Interviewer: Which surface does this nanobody cover on its target, a rhodanese domain-containing protein from Cyanophyceae?

The target sequence: MTATTSLKPSVTNISPQDFHQLSNSPLLIDVRSQFEYVRGHAKGAINLSLPRILMAQNAYLRQLIVPKWFRDLPKDKPIAVICLTAHRSPIAANSLLKMGFTQVLNVTGGMSQWWQLDYPNVTGNKSE

The starting nanobody: EVQLVESGGGLVQPGGSLRLSCAASGFTFREPYYIGWVRRAPGKGEELVARILPRFGLTSYADSVKGRFTISADISKNTAYLQMNSLRVEDTAVYYCARAEVGPDYSPDGKDYWGQGTLVTVSS

Structure prediction before any mutation:
């Protein structure tokens, strides 16, 4: 109890360059719309839109709105979120904290910077 | 006061192994800091060999050491480790443990803290 109050969970911002260099990437969630996602997304990213994440805070709606893979995630699993220009992803990151996730990163610069850096991009409704 | 104390250096033959330790004080690995190993060979610049975000268990490596070196951390002991396998003569260097902040941009001006270094010599 006392040890857990010495450091409050917070979102950690990470640059796309630092994220790309990781040897063991965290789960990357693209919080843009499915329409945006299928037109191009970071390789390895799974789509769960910001509206769905916000609805998932309500336990009643969670069972109806969010997929099982998200509902079953361990709360201590490292998760990174990305959007287009990092306006939506901080909101998604804070919602994940409210749901009890303790290891949340926000990829700054978003997909806009990801594309400027020419990092791996995938189209369609698939992570790879 | 932040302190980083390296240990575990020594003389080893090519193909051998060493394990370096970095004991940290003045902060906790539960805080979102990078802990990294930087090496400097005589007459050469500094090379970031490996780093870890201990809070998240996330790591990265220089291409020169991928597959041979493993960085890890024990949060309860506030200590980071560098397991160096398949050592080569070119791995000879002073190895420094360093702390850096995680941020939205590159900033070399951060609160970099360095240990005193530990010498690793790889020689026949």
């Amino acid at each position: 109890m006392t040890a857990t109050t010495s450091l409050k969970p917070s979102v950690t911002n990470i640059s796309p360059q630092d994220f790309h260099q990781l040897s063991n990437s965290p789960l990357l969630i693209d919080v843009r719309s499915q329409f945006e996602y299928v037109r191009g997304h970071a390789k390895g990213a799974i789509n769960l839109s910001l509206p769905r994440i916000l609805m998932a805070q309500n336990a009643y709606l969670r069972q109806l709105i969010v997929p099982k893979w998200f509902r079953d995630l361990p709360k201590d699993k490292p998760i990174a979120v990305i959007c287009l220009t990092a306006h939506r992803s901080p909101i998604a990151a804070n919602s994940l904290l409210k749901m009890g996730f303790t290891q949340v990163l926000n990829v700054t610069g978003g997909m806009s910077q990801w594309w400027q850096l020419d990092y791996p991009n995938v189209t369609g409704n698939k992570s790879e | 006061e932040v302190q980083l104390v390296e240990s575990g250096g020594g003389l080893v033959q090519p193909g051998g192994s060493l394990r370096l330790s970095c004991a940290a004080s003045g902060f906790t690995f539960r805080e979102p800091y990078y802990i990294g190993w930087v090496r400097r060979a005589p007459g050469k610049g500094e090379e970031l060999v490996a780093r870890i975000l201990p809070r998240f268990g996330l790591t990265s490596y220089a291409d020169s050491v991928k597959g041979r070196f493993t960085i890890s951390a024990d949060i309860s002991k506030n200590t980071a480790y560098l397991q160096m396998n398949s050592l080569r003569v070119e791995d000879t260097a002073v190895y420094y443990c360093a702390r850096a902040e995680v941020g939205p941009d590159y900033s070399p001006d951060g609160k970099d803290y360095w240990g005193q270094g530990t010498l690793v010599t790889v020689s026949s």

Designer: It covers two strands, a short helix and the neighboring loops. The target offers a largely nonpolar patch at Leu22, Pro26 and Leu105, a negative charge at Asp18, and hydrogen-bonding groups at Ser23 and Asn24. Numbering is sequential along each chain and follows no antibody scheme. All structures and binding outcomes here are computed predictions, with nothing measured experimentally.

Interviewer: How does Leu58Asn, in the binder's CDR2 loop, fare?

Designer: It scores far below the start. Leu58 nestles against the target's Leu22, Asn24, Pro26 and Leu105, and with asparagine no reliable binding pose emerges. A polar amide probably suits that patch poorly.

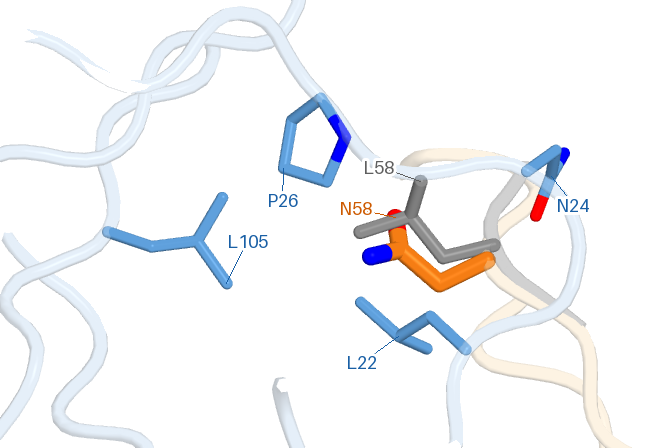
Leu58Asn overlaid on the earlier pose, with the old side chain gray, the new one orange, and target Leu22, Asn24, Pro26 and Leu105 blue. Dashes in these pictures mark polar contacts in a single prediction; the description keeps to bonds found in a majority of the models.

Interviewer: What about Gly103Leu, in CDR3?

Designer: That scores below the start. The glycine only grazes target Asn13 and Ser15, and leucine leaves the binder's placement uncertain. Such faint contacts don't explain the drop.

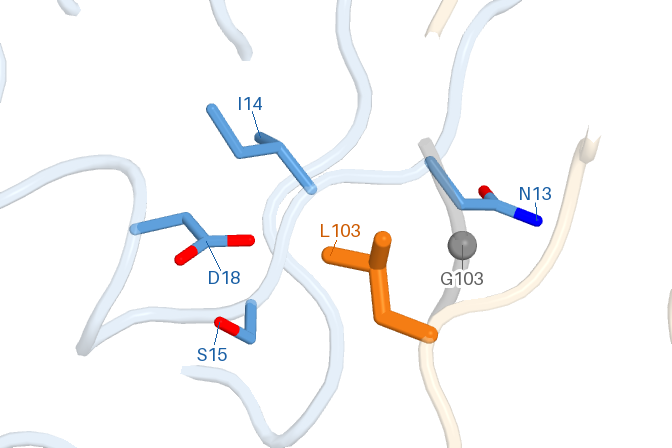
Gly103Leu beside target Asn13, Ile14, Ser15 and Asp18.

Interviewer: And Leu58Val?

Designer: The variant scores far below the start and has no dependable pose. Valine is nonpolar but shorter, so it may not reach the target's Leu22, Pro26 and Leu105 as leucine does.

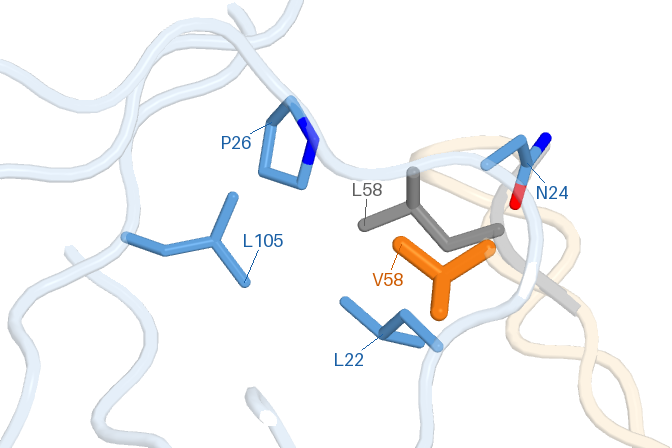
Leu58Val overlaid on the earlier pose, with target Leu22, Asn24, Pro26 and Leu105.

Interviewer: What does Phe56Leu do in CDR2?

Designer: It also scores far below the start. The phenylalanine lies against target Thr12, Gln103 and Leu105, while the leucine variant cannot be placed with confidence. A broad, flat ring probably covers that surface better.

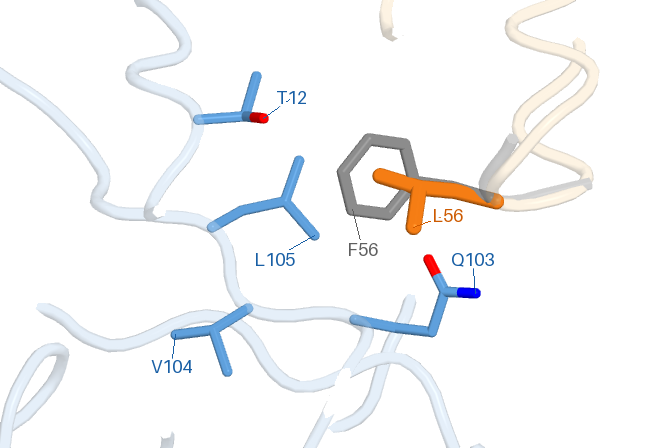
Phe56Leu overlaid on the earlier pose, with target Thr12, Gln103, Val104 and Leu105.

Interviewer: Suppose Glu31Gly and Pro32Ala in CDR1 come with Leu58Ile.

Designer: Together they score far below the start, with an uncertain pose. Originally, Glu31 brushes target Leu7, Pro32 brushes target Thr12, and Leu58 sits on the nonpolar patch. A looser CDR1 or altered packing could be responsible, but this variant can't separate them.

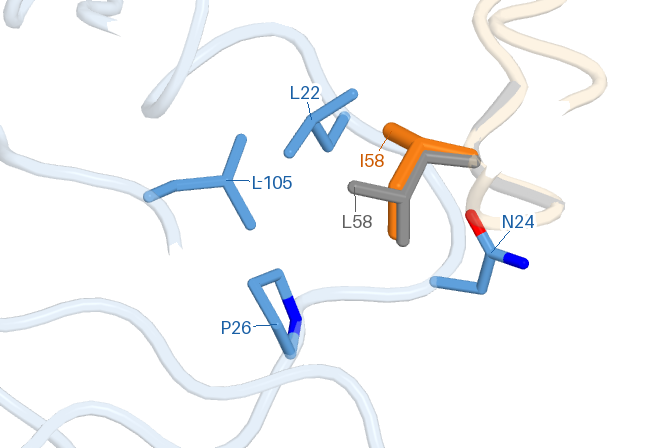
Leu58Ile overlaid on the earlier pose, with target Leu22, Asn24, Pro26 and Leu105.

Interviewer: How about Arg51Asn, Arg55Ser and Thr59Arg, all in CDR2?

Designer: That set scores far below the start. Beforehand, Arg51 forms a salt bridge with target Asp18 and a hydrogen bond to target Gln21. Arg55 hydrogen-bonds to the target backbone at Ser10 and Thr102, and Thr59 to target Ser23 and Asn24. No convincing pose remains, plausibly because this polar network is disrupted.

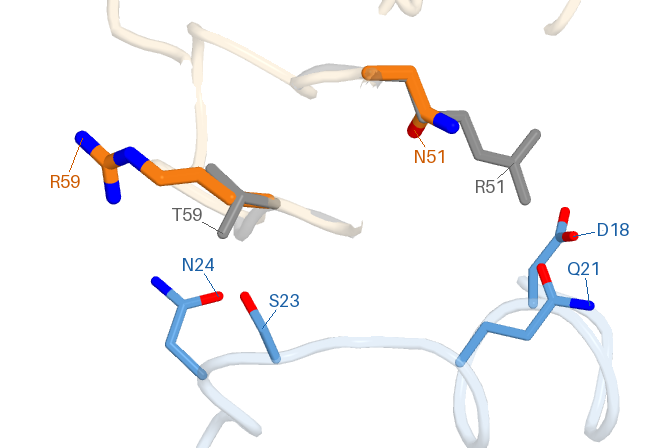
Thr59Arg and Arg51Asn overlaid on the earlier pose, with target Asp18, Gln21, Ser23 and Asn24.

Interviewer: What happens with Asp105Asn, in the binder's CDR3?

Designer: It scores above the start and becomes the best design so far, carrying the change forward. Neither side chain touches the target consistently, so contacts don't explain the gain. Removing a negative charge may help indirectly.

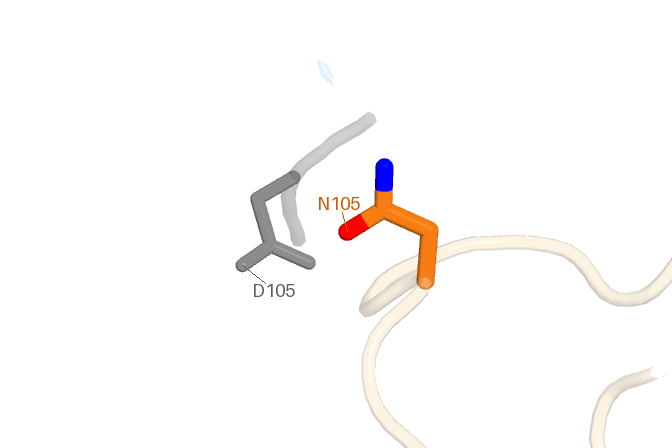
Asp105Asn, with the old binder overlaid on the new pose.

Interviewer: On that background, what about Pro32Tyr, Arg51Lys and Arg55Asn?

Designer: They score far below the best design so far, with no trustworthy pose. Lysine keeps the charge but may not reproduce arginine's pairing with target Asp18. Asparagine may fall short of the target's Thr102 backbone, and tyrosine adds bulk where proline skims target Thr12. Any of these could matter.

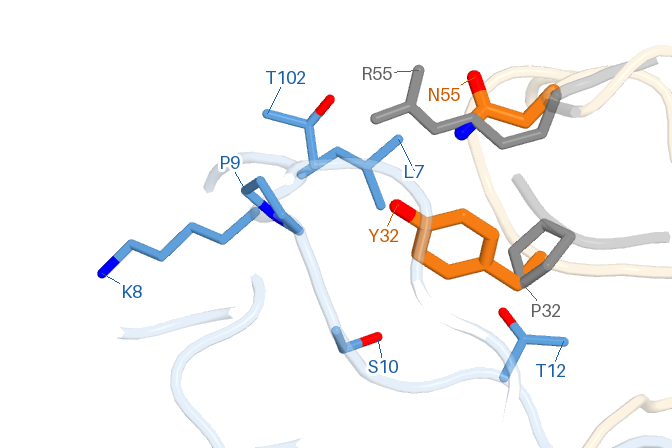
Pro32Tyr and Arg55Asn with target Leu7, Ser10, Thr12 and Thr102.

Interviewer: And Leu58Ile by itself?

Designer: Even alone, it scores far below the best design so far and leaves the pose unresolved. Isoleucine matches leucine in size but branches nearer the backbone. The target patch around Leu22 and Pro26 seems to select for shape as well as nonpolar character.

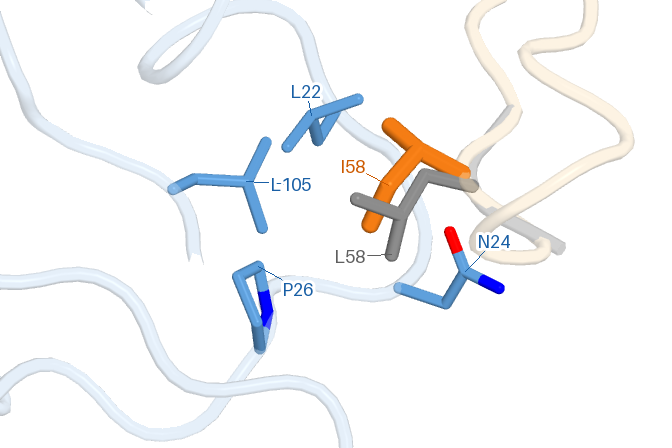
Leu58Ile overlaid on the earlier pose, beside target Leu22, Asn24, Pro26 and Leu105.

Interviewer: Where does Val102Pro, in CDR3, land?

Designer: It scores about level with the best design so far, so valine stays. Both residues rest against target Thr12, suggesting that either compact nonpolar side chain serves.

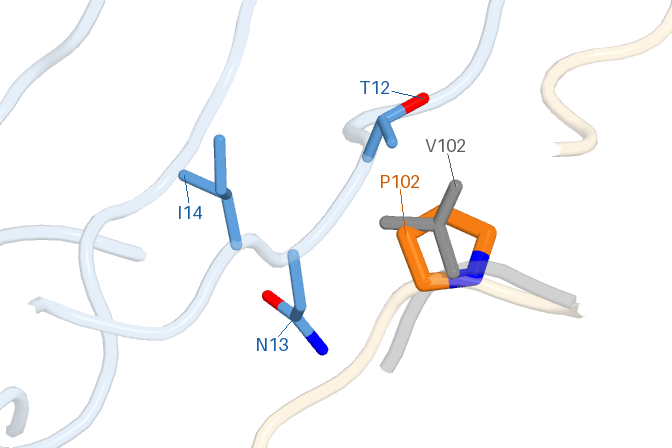
Val102Pro with target Thr12, Asn13 and Ile14.

Interviewer: What about Arg30Gly, Gly57Asn and Lys111Phe, one in each CDR?

Designer: This variant scores above the best design so far, and all three changes are kept. Binder positions 30 and 111 make no lasting target contact before or after, and position 57 retains its backbone hydrogen bond to target Asn24. Elsewhere, binder Pro104 gains packing and a backbone hydrogen bond with target Thr108, while binder Tyr106 settles against target Gln17. CDR3 may be better seated, though no single change can take the credit.

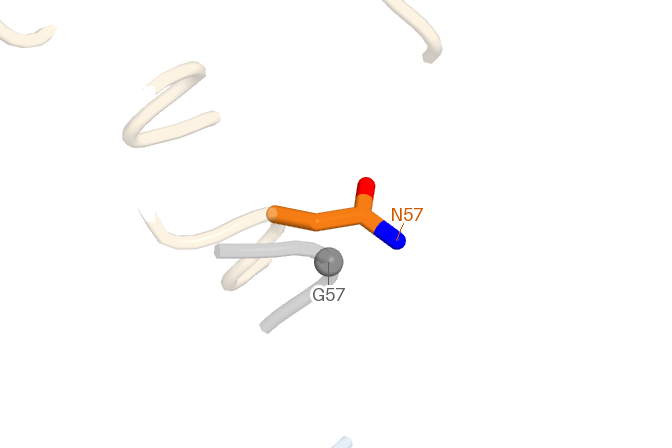
Gly57Asn in the binder.

Interviewer: How does Val102Thr compare?

Designer: It scores below the new best design. Valine touches target Thr12 and Ile14, whereas threonine keeps only Thr12. Binder Pro32 gains packing on Thr12 too, but Pro104 loses its contacts with target Thr108, and Tyr106 its packing on target Gln17. Swapping a methyl for a hydroxyl may unsettle the loop.

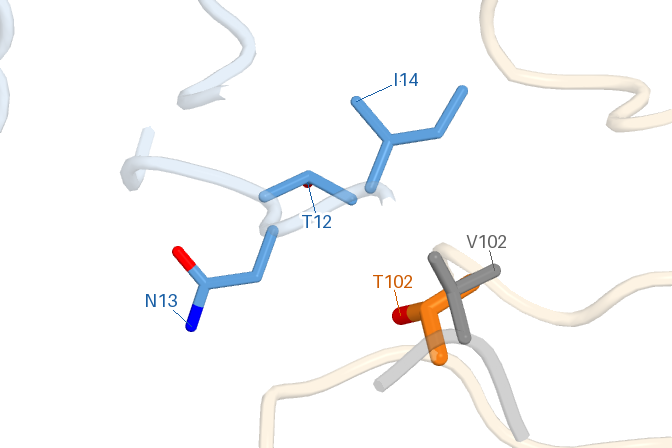
Val102Thr with target Thr12, Asn13 and Ile14.

Interviewer: And Val102Gln?

Designer: Glutamine scores far below valine. It still meets target Thr12 and adds a hydrogen bond to the target's Asn13 backbone, but gives up Ile14. Binder Pro104 loses its hold on target Thr108, and binder Tyr106 its hydrogen bond to target Gln21. The added bond apparently cannot repay those losses.

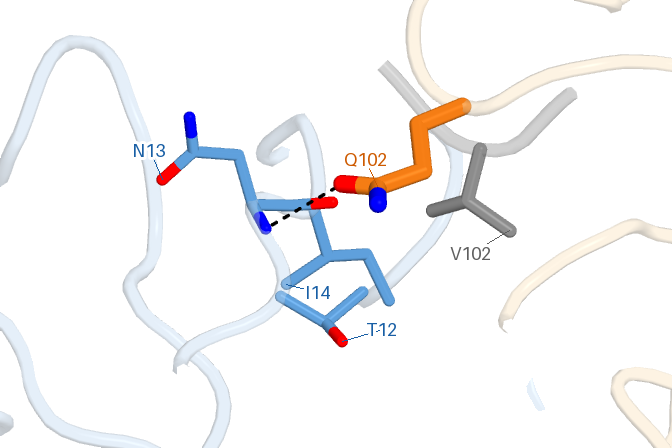
Val102Gln with target Thr12, Asn13 and Ile14.

Interviewer: What comes of combining Glu31Tyr, Phe56Val and Thr59Asn?

Designer: The combination scores far below the best design so far and lacks a reliable pose. It alters residues that lean on target Leu7, cover target Thr12, Gln103 and Leu105, and hydrogen-bond to target Ser23 and Asn24, respectively. Given Phe56Leu, losing the ring is a plausible cause, but it isn't isolated here.

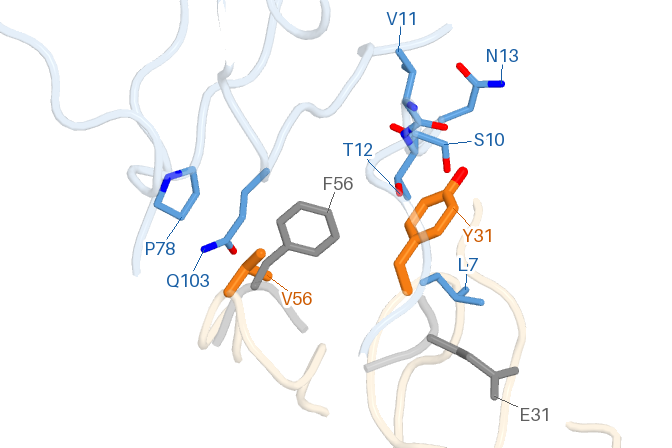
Glu31Tyr and Phe56Val overlaid on the earlier pose, with target Leu7, Thr12 and Gln103.

Interviewer: What about Pro104Ala, in CDR3?

Designer: Alanine scores below proline. Proline packs against target Thr108 and hydrogen-bonds to it through the backbone, while alanine merely grazes target Asp18. Binder Arg51 and Tyr106 lose hydrogen bonds to target Gln21, and Tyr106 leaves target Gln17. New contacts form with target Thr12 and Gln21 but seem not to compensate. Proline's rigidity probably helps shape the loop.

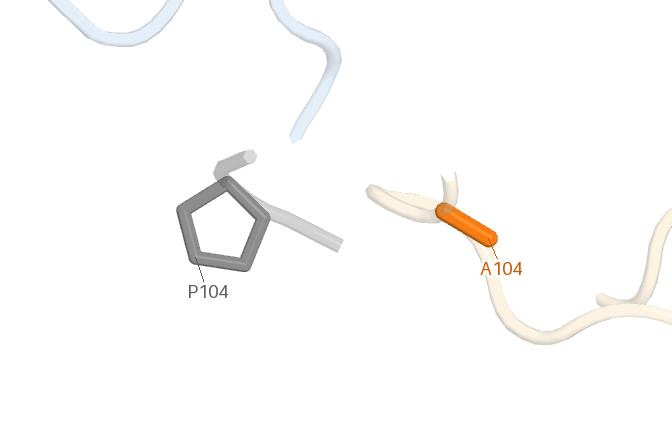
Pro104Ala, with the old binder overlaid on the new pose.

Interviewer: How does Gly103Lys do?

Designer: It scores above the best design so far and is kept. Like glycine, lysine only brushes target Asn13, Ile14 and Ser15, and binder Pro104 even loses its packing on target Thr108, so contacts don't explain the gain. Since leucine scores below glycine on the starting background, charge or polarity may matter more here than size.

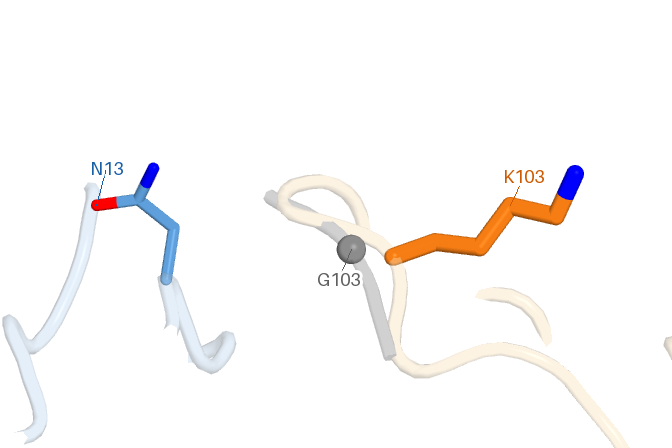
Gly103Lys beside target Asn13.

Interviewer: And Arg51Asn, Arg55Glu and Phe56Leu together?

Designer: They score far below the best design so far, with no credible pose. The changes remove the positive partner of target Asp18, the hydrogen-bond donor to the target's Thr102 backbone, and the ring over target Leu105. Phe56Leu is damaging alone, so the arginines' share is unclear.

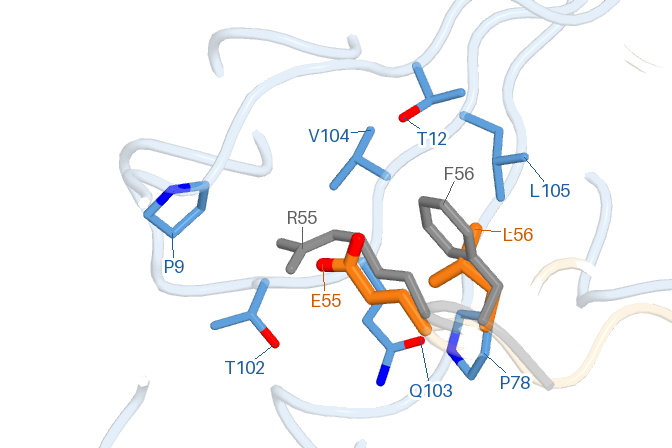
Phe56Leu and Arg55Glu overlaid on the earlier pose, with target Thr12, Thr102, Gln103 and Leu105.

Interviewer: Which design ranks highest overall?

Designer: The one carrying Arg30Gly, Gly57Asn, Gly103Lys, Asp105Asn and Lys111Phe. It scores far above the start, and its interface is predicted with confidence.

Its sequence: EVQLVESGGGLVQPGGSLRLSCAASGFTFGEPYYIGWVRRAPGKGEELVARILPRFNLTSYADSVKGRFTISADISKNTAYLQMNSLRVEDTAVYYCARAEVKPNYSPDGFDYWGQGTLVTVSS

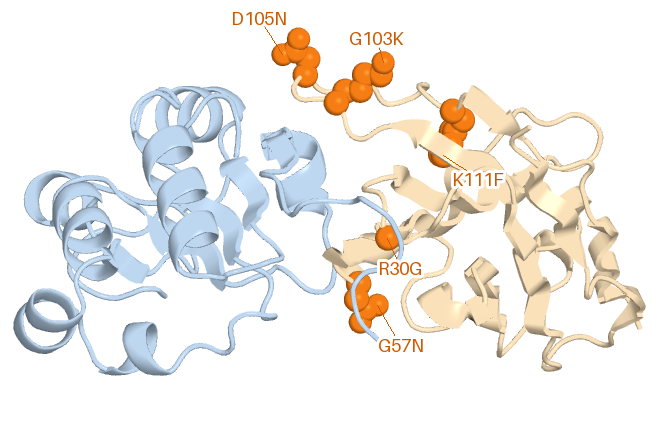
The final complex, with the target pale blue, the binder pale orange, and side chains that differ from the start as orange spheres.

Interviewer: So what does this target want from a binder?

Designer: The predictions favor a closely fitted CDR2, with leucine at 58 on the nonpolar patch and phenylalanine at 56 across target Thr12, Gln103 and Leu105. Around them, Arg51 pairs with target Asp18, Arg55 reaches the target's Thr102 backbone, and Thr59 hydrogen-bonds to target Ser23 and Asn24, though these three are changed only in combinations. Binder Tyr34 and Tyr106, never varied, add hydrogen bonds to the target helix.

In CDR3, the predictions favor a compact nonpolar residue at 102 and proline at 104, plus lysine at 103 and asparagine at 105 for reasons the contacts don't reveal. They argue against polar side chains at 102, leucine at 103, giving up the ring at 56, and even conservative-looking replacements for Leu58.